Interviewer: What is the starting design, and how does it sit on its target?

Designer: It is a nanobody against a bacterial RsmE family RNA methyltransferase, possibly just one domain of it. All structures and binding outcomes here come from computation, not measurement.

Interviewer: For reference, the target sequence is: NVELLVSVTIAMGFPKGDKLEFVAQKATELGMTALWAFPADWSVVKWDGKKLAKKAEKLEKIAQGASEQSKRNRIPAVRLFEKKSDFLAQL

The nanobody, numbered sequentially rather than by an antibody scheme, starts as: QVKLEESGGGSVQTGGSLRLTCAASGRTFSTLDIGWFRQAPGKEREFVSGISYNGADTGYADSVKGRFTISRDNAKNTVDLQMNSLKPEDTAIYYCAASRVSSRLSNEEKYSYWGQGTQVTVSS

Backbone model:
Amino acid sequence: NVELLVSVTIAMGFPKGDKLEFVAQKATELGMTALWAFPADWSVVKWDGKKLAKKAEKLEKIAQGASEQSKRNRIPAVRLFEKKSDFLAQL
Amino acid sequence: QVKLEESGGGSVQTGGSLRLTCAASGRTFSTLDIGWFRQAPGKEREFVSGISYNGADTGYADSVKGRFTISRDNAKNTVDLQMNSLKPEDTAIYYCAASRVSSRLSNEEKYSYWGQGTQVTVSS
């Protein structure tokens, strides 16, 4: 239970391009507890649960790889939200 | 990597009860939505019940409402499905599934991790 008395979650809007993957890599290297991402109001791309599940799987693999390369035991928990309102309701 | 194991399946007579447990390995269980699905021989897999990562939302298929109750214990990394008033049509293999996606609990496509299943048989 632990060395960590504080959980640290990075929460962000879906960025353009592959930047979410970069954030997942860096969150892992920094030992963050979680990465949550949601659609921003200005986003032109709407992803359904199936596409989001595939993206979450890819992000988890990236985080696992980053953990192995940095020899850290911590992999941030990834959650992707289909709607911004779903994210806000969970705060 | 998330691994899920179901337990608590078995045979029971109509009107009986069973309690299924989905146990997960790993420290991230409390961040996963959990769903129970079932598949009877010759039928497509269908949603039974689900619970959000923090327990705030639950969902039930119409066919099980009032008879089944889902709950979670994040300290034990388990989700339980209490099944009361069982009927022969509840006979199926029951699967636990997990998702990192916050969308409708009944959306089977959001679930990336699946257990091997546990058989529930309800005799007349």
């Amino acid at each position: 239970n632990v060395e960590l008395l504080v959980s640290v979650t990075i929460a962000m809007g879906f960025p353009k391009g592959d930047k979410l993957e970069f954030v997942a890599q860096k969150a892992t290297e920094l030992g963050m507890t979680a990465l949550w991402a949601f659609p921003a109001d200005w986003s032109v791309v709407k992803w359904d649960g199936k596409k989001l599940a595939k993206k979450a799987e890819k992000l988890e693999k990236i985080a696992q790889g980053a953990s192995e390369q940095s020899k850290r035991n911590r992999i941030p928990a990834v959650r992707l939200f289909e709607k911004k309102s779903d994210f806000l309701a969970q705060l | 990597q998330v691994k899920l194991e179901e337990s608590g399946g078995g045979s029971v007579q109509t009107g009986g009860s069973l309690r299924l447990t989905c146990a997960a390995s790993g420290r991230t269980f409390s961040t996963l939505d959990i769903g129970w699905f079932r598949q009877a021989p010759g039928k497509e897999r269908e949603f039974v019940s689900g619970i959000s990562y923090n327990g705030a939302d639950t969902g039930y298929a119409d066919s099980v409402k009032g008879r089944f109750t889902i709950s979670r214990d994040n300290a034990k990394n388990t989700v339980d499905l209490q099944m009361n008033s069982l009927k022969p049509e509840d006979t199926a293999i029951y699967y636990c599934a997990a998702s990192r996606v916050s969308s409708r609990l009944s959306n089977e496509e959001k679930y990336s991790y699946w257990g091997q299943g546990t058989q529930v048989t309800v005799s007349s």

Designer: The binder's CDR3 runs along a target strand, with Arg100 and Ser102 pairing backbone to backbone with target Leu80 and Glu82. It also reaches the helical residues from target Gly49 to Glu60. From CDR1, Asp33 forms a salt bridge with target Arg79, while Tyr53 and Asn54 of CDR2 hydrogen-bond to target Gln90.

Interviewer: How does the candidate Tyr53Val/Tyr113Leu compare?

Designer: It scores level with the parent, the best design so far, which stays. In CDR2, valine keeps Tyr53's contact with target Arg79 but loses Trp36 and Gln90. In CDR3, leucine cannot make Tyr113's hydrogen bond to target Glu60. Binder Ser112 also leaves target Glu57, while Arg100 gains target Ala56. The contacts don't explain why so many losses are tolerated.

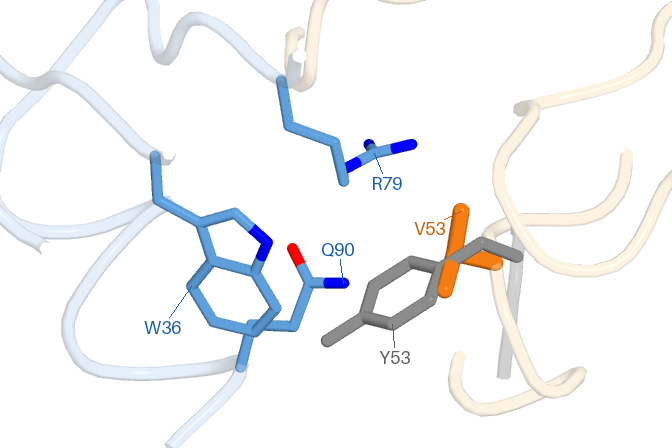
Tyr53Val beside target Trp36, Arg79 and Gln90, with the old side chain gray, the new one orange and target residues blue. These views use one predicted model apiece and draw its polar contacts as dashes; the discussion ignores those that don't recur across predictions.

Interviewer: What about Thr28Met in CDR1?

Designer: The prediction is essentially unchanged. Threonine only grazes target Ala77, and the longer methionine settles against it, but that small nonpolar contact brings no evident gain. Thr28 stays.

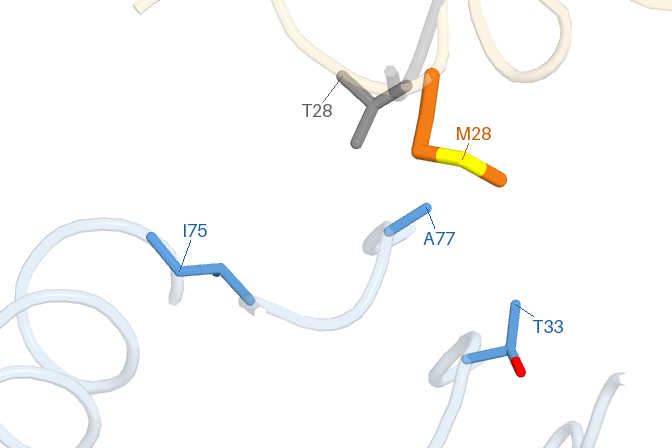
Thr28Met near target Thr33, Ile75 and Ala77.

Interviewer: And Arg100Gln in CDR3?

Designer: It ties with the parent and is not kept. Arginine's salt bridge to target Glu60 becomes a hydrogen bond. Glutamine also touches target Ala56, bonds to the Val78 backbone and preserves the Leu80 pairing. Binder Arg27 now forms a salt bridge with Glu60, which may compensate.

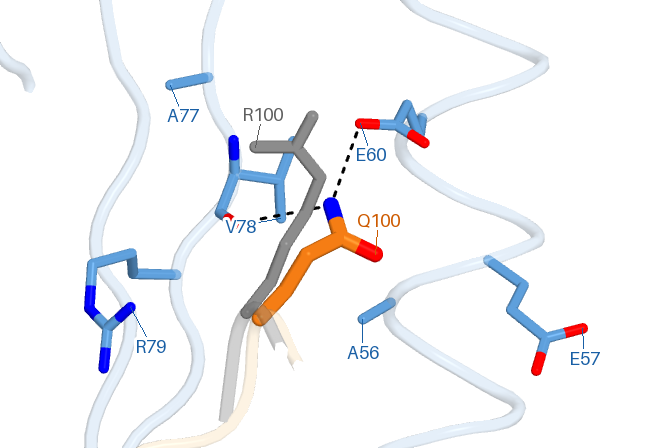
Arg100Gln with target Ala56, Glu60 and Val78.

Interviewer: How does Arg100His/Glu109Ser fare?

Designer: This CDR3 pair outperforms the parent in silico and takes its place. Histidine rests against target Ala56, bonds to the Val78 backbone and keeps the Leu80 pairing. The Glu60 salt bridge goes, as does binder Tyr113's bond to that residue. Serine touches target Lys50, as glutamate did. A compact ring may suit the space between helix and strand, but neither replacement can be credited alone.

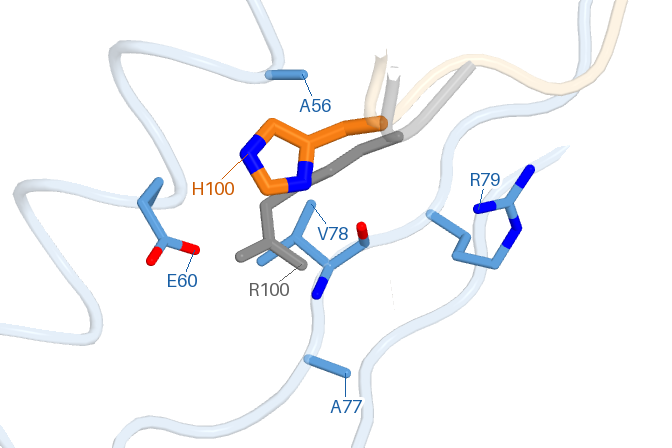
Arg100His among target Ala56, Glu60 and Val78.

Interviewer: What does Leu32Lys do in CDR1?

Designer: It scores below the new parent. Leucine only brushes target Arg79, whereas lysine forms a salt bridge with target Glu60, which also gains bonds from binder Thr28, His100 and Tyr113. Those gains don't explain the decline. Possibly the loop prefers a hydrophobic residue here, or stripping water from the charges costs more than pairing returns.

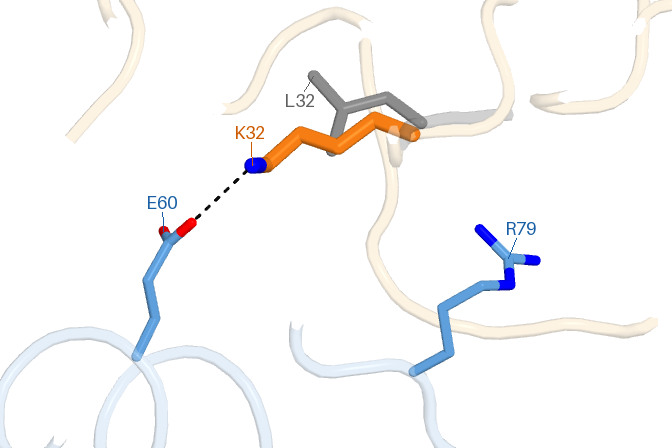
Leu32Lys with target Glu60 and Arg79.

Interviewer: And Arg104Lys in CDR3?

Designer: No real difference emerges, so arginine stays. Neither side chain makes lasting contact with the target, and the positive charge is conserved.

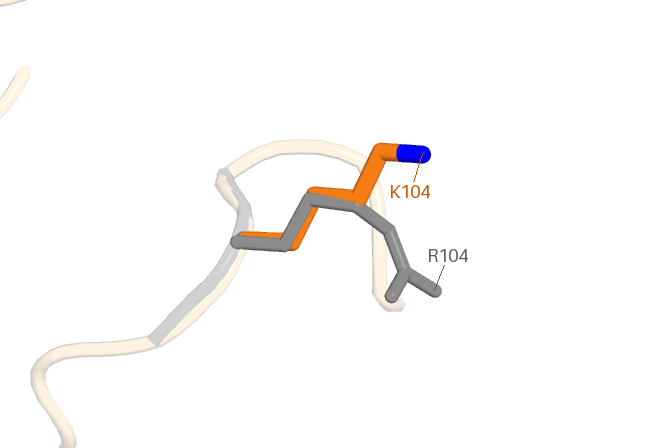
Arg104Lys, with no target residue close enough to draw.

Interviewer: How about Leu32Phe?

Designer: It scores alongside the parent and is set aside. Phenylalanine remains hydrophobic and skims target Arg79 much as leucine does. Binder Arg27 gains a hydrogen bond to the backbone of target Ile75, without clear benefit.

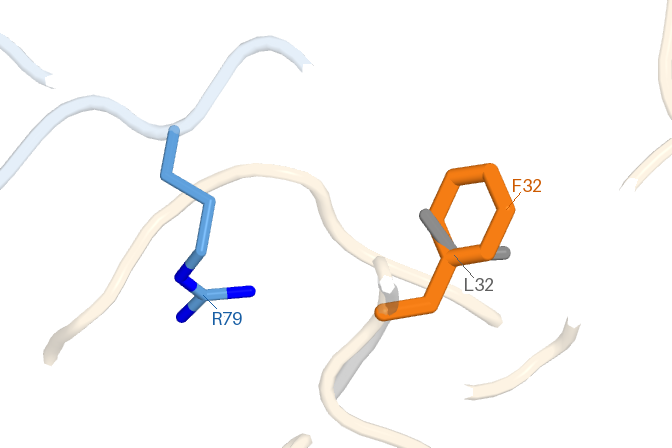
Leu32Phe next to target Arg79.

Interviewer: What happens with Ser112Phe/Tyr113Lys, at the end of CDR3?

Designer: The candidate underperforms in silico. Phenylalanine still touches target Glu57 but lacks the hydroxyl that bonded to it. Tyr113 was only fleetingly near target Glu57 and Glu60, and lysine engages neither, despite its opposite charge. Binder His100 gains a bond to Glu60. Losing serine's bond may be the cost, though it isn't isolated.

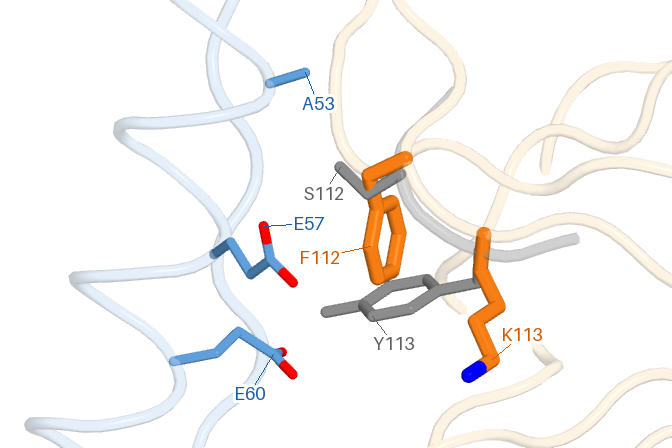
Ser112Phe/Tyr113Lys near target Ala53, Glu57 and Glu60.

Interviewer: What of Arg27Trp/Leu32Glu/Ser103Lys?

Designer: It scores far below the parent, with no reliable placement on the target. In the parent, CDR1's Arg27 lies against target Ile75, Leu32 is marginal, and CDR3's Ser103 bonds to target Glu82. Bulkier residues at 27 and 103, or a charge at 32, could each disturb that arrangement.

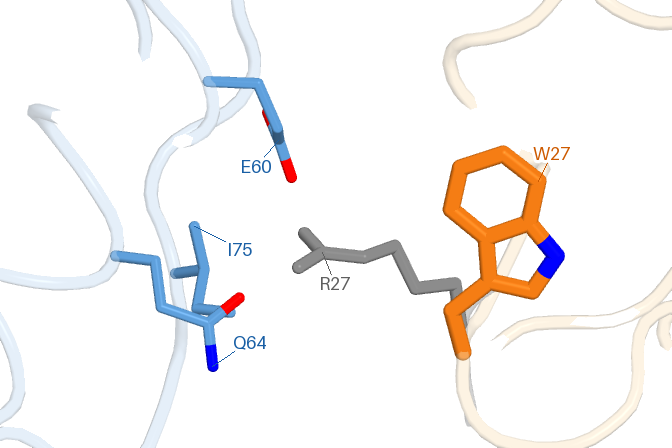
Arg27Trp, laid onto the earlier design's pose, near target Glu60, Gln64 and Ile75.

Interviewer: And Asn54His/Val101Met?

Designer: This pair underperforms heavily in silico, and its binding position becomes uncertain. The parent's Asn54 bonds to target Gln90, while Val101 nestles against Leu52 and Ala53 on the target helix. Methionine may be too long for that spot, or histidine may spoil the CDR2 bond.

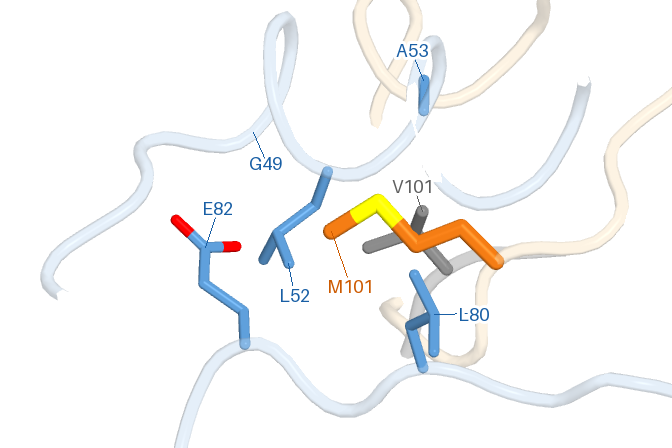
Val101Met among target Gly49, Leu52, Ala53, Leu80 and Glu82.

Interviewer: What does Asp33Leu do in CDR1?

Designer: It scores below the parent. Aspartate's salt bridge with target Arg79 disappears, and leucine finds no steady partner. Binder Tyr53 bonds to Arg79 instead but leaves target Trp36, and binder Thr31 loses its backbone bond to Arg79. As a lone replacement, this suggests that the acid helps organize its neighbors around the arginine.

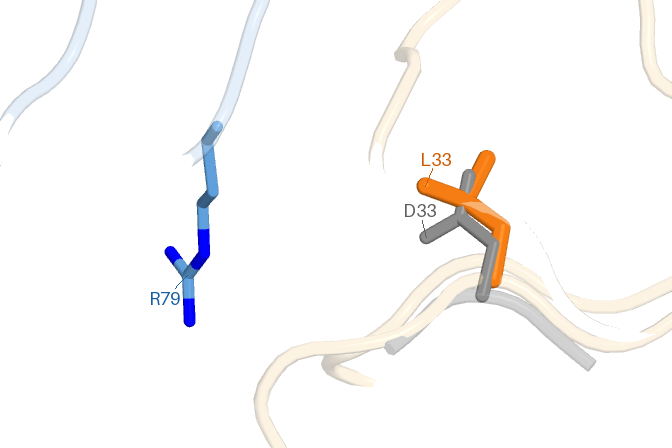
Asp33Leu facing target Arg79.

Interviewer: How does His100Tyr/Ser102Pro/Ser109Leu compare?

Designer: It falls far below the parent, and no dependable complex emerges. In the parent's CDR3, His100 and Ser102 pair with the target backbone at Leu80 and Glu82, and Ser109 touches target Lys50. Proline has no backbone amide hydrogen to donate, making it a natural suspect, though the two larger side chains could also crowd the interface.

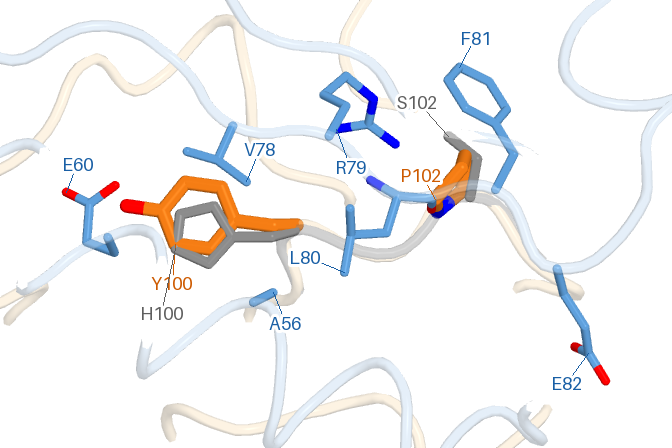
Ser102Pro and His100Tyr, laid onto the earlier design's pose, along target Val78 to Glu82.

Interviewer: What about Asp33His/Lys110Phe/Ser112Gly?

Designer: In silico it underperforms by a wide margin, with no trustworthy docking position. The replacements remove the acid paired with target Arg79, the CDR3 lysine beside target Gly49 and the hydroxyl bonded to target Glu57. The first loss fits the Asp33Leu result, but all three may contribute.

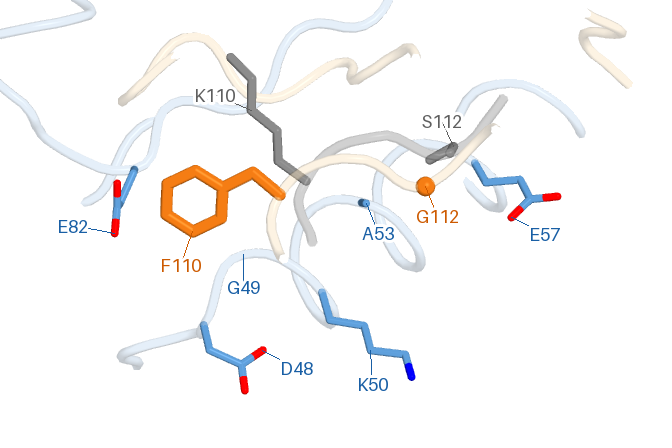
Lys110Phe and Ser112Gly near target Gly49, Lys50, Ala53 and Glu57.

Interviewer: And Thr31Ser/Leu32Phe/Ala56Gly?

Designer: That scores above the parent and is carried forward. In CDR1, serine keeps threonine's contact with target Ala77 and backbone bond to Arg79, while phenylalanine remains marginal. Binder position 56, in CDR2, has no steady target contact either way. Binder Arg27 gains bonds to the backbone of target Ile75 and Pro76, perhaps through a resettled loop. Leu32Phe alone was neutral, so the gain seems to need at least one of the other replacements.

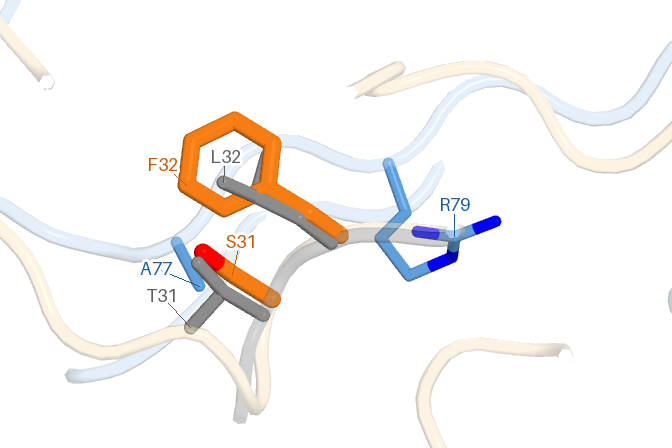
Thr31Ser and Leu32Phe beside target Ala77 and Arg79.

Interviewer: What does Phe29Ala do in CDR1?

Designer: It outperforms the parent in silico and succeeds it. Neither residue holds a contact with the target, so the contacts offer no explanation. Removing the ring might let CDR1 adopt a more suitable shape.

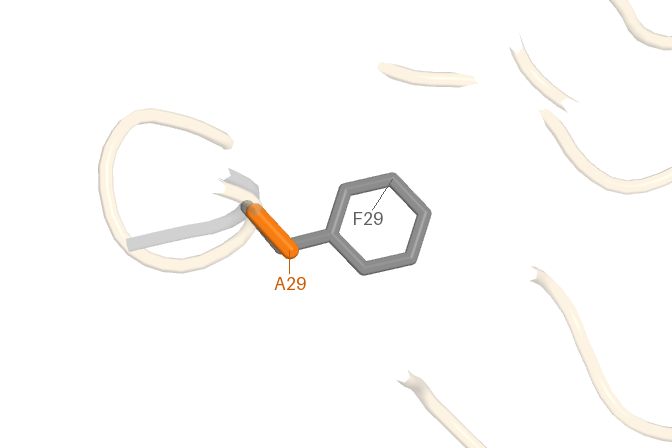
Phe29Ala, with no target residue near enough to show.

Interviewer: How does Ser31Gly/Ser112Phe fare?

Designer: It scores well below the parent, a large drop. Glycine keeps the backbone bond to target Arg79, but phenylalanine again loses the bond to target Glu57. Binder Arg27 loses its bonds to target Ile75 and Pro76, plus the salt bridge it makes with Glu60 in this parent, although His100 gains a Glu60 bond. Glycine may loosen CDR1, but its effect can't be separated from phenylalanine's.

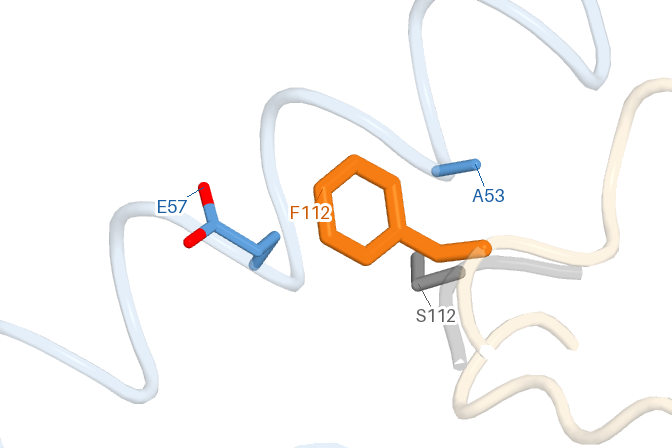
Ser112Phe beside target Ala53 and Glu57.

Interviewer: What about Phe32Leu/Ser99Tyr?

Designer: The pair underperforms sharply in silico and cannot be placed with confidence. Both original residues, in CDR1 and CDR3 respectively, only graze target Arg79. Leucine was acceptable at 32 earlier, so I suspect tyrosine is too large for position 99.

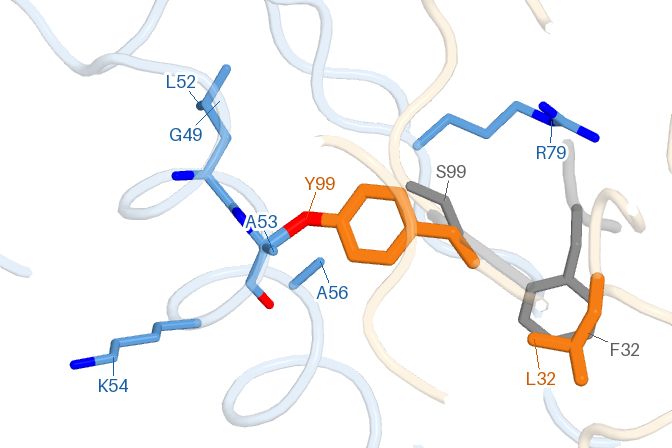
Ser99Tyr and Phe32Leu with target Leu52, Ala53, Ala56 and Arg79.

Interviewer: And Tyr53Arg/Ser99Arg/Ser112Ile?

Designer: It scores far below the parent, leaving the binding geometry unresolved. The parent's Tyr53 lies against target Trp36, Arg79 and Gln90, with Ser99 also near Arg79. Two new arginines there could be repelled by that positive charge, and isoleucine cannot make serine's bond to target Glu57. Their shares are unknown.

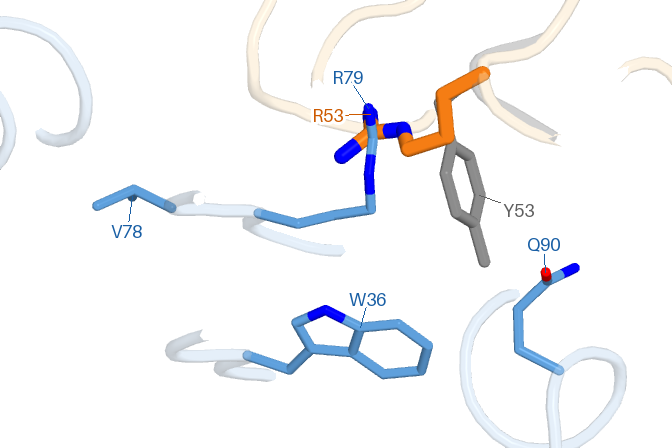
Tyr53Arg, laid onto the earlier design's pose, near target Trp36, Arg79 and Gln90.

Interviewer: Which design comes out best overall?

Designer: The one carrying Phe29Ala/Thr31Ser/Leu32Phe/Ala56Gly/Arg100His/Glu109Ser. It scores far above the start, with a confidently predicted interface.

Its sequence is: QVKLEESGGGSVQTGGSLRLTCAASGRTASSFDIGWFRQAPGKEREFVSGISYNGGDTGYADSVKGRFTISRDNAKNTVDLQMNSLKPEDTAIYYCAASHVSSRLSNESKYSYWGQGTQVTVSS

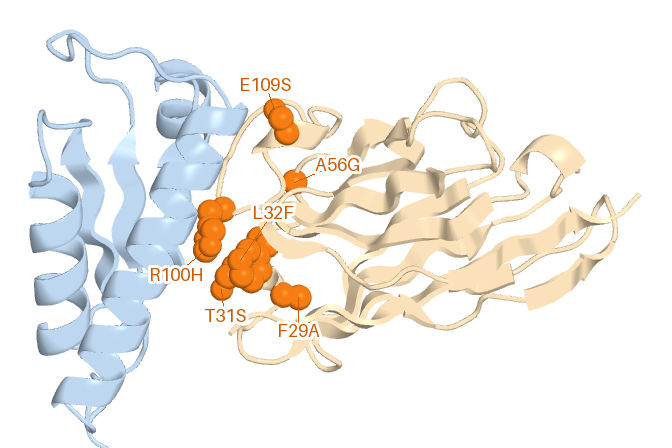
The whole final complex, with the target pale blue, the binder pale orange and side chains that differ from the start as orange spheres.

Interviewer: So what does this target want from a binder?

Designer: The predictions favor a CDR3 that pairs its backbone with target Leu80 and Glu82, through histidine at binder position 100 and serine at 102, with a compact hydrophobic Val101 against target Leu52 and Ala53. They favor an acid at binder 33 for target Arg79, the clearest individual preference at a contact site.

Around that core, the best design uses small hydroxyls at binder 103 and 112 for target Glu82 and Glu57, and Arg27 for target Glu60 and the Ile75 and Pro76 backbone. Tyr53 and Asn54 meet target Gln90, though valine at 53 was tolerated in one pair. Within CDR1, the predictions favor alanine over phenylalanine at 29 and a hydrophobic residue at 32.

They disfavor lysine at 32 and leucine at 33. On weaker evidence from combined replacements, they also discourage proline at 102, bulk at 99, 101 or 112, and added positive charge near target Arg79. Extra contacts alone do not assure better predicted binding.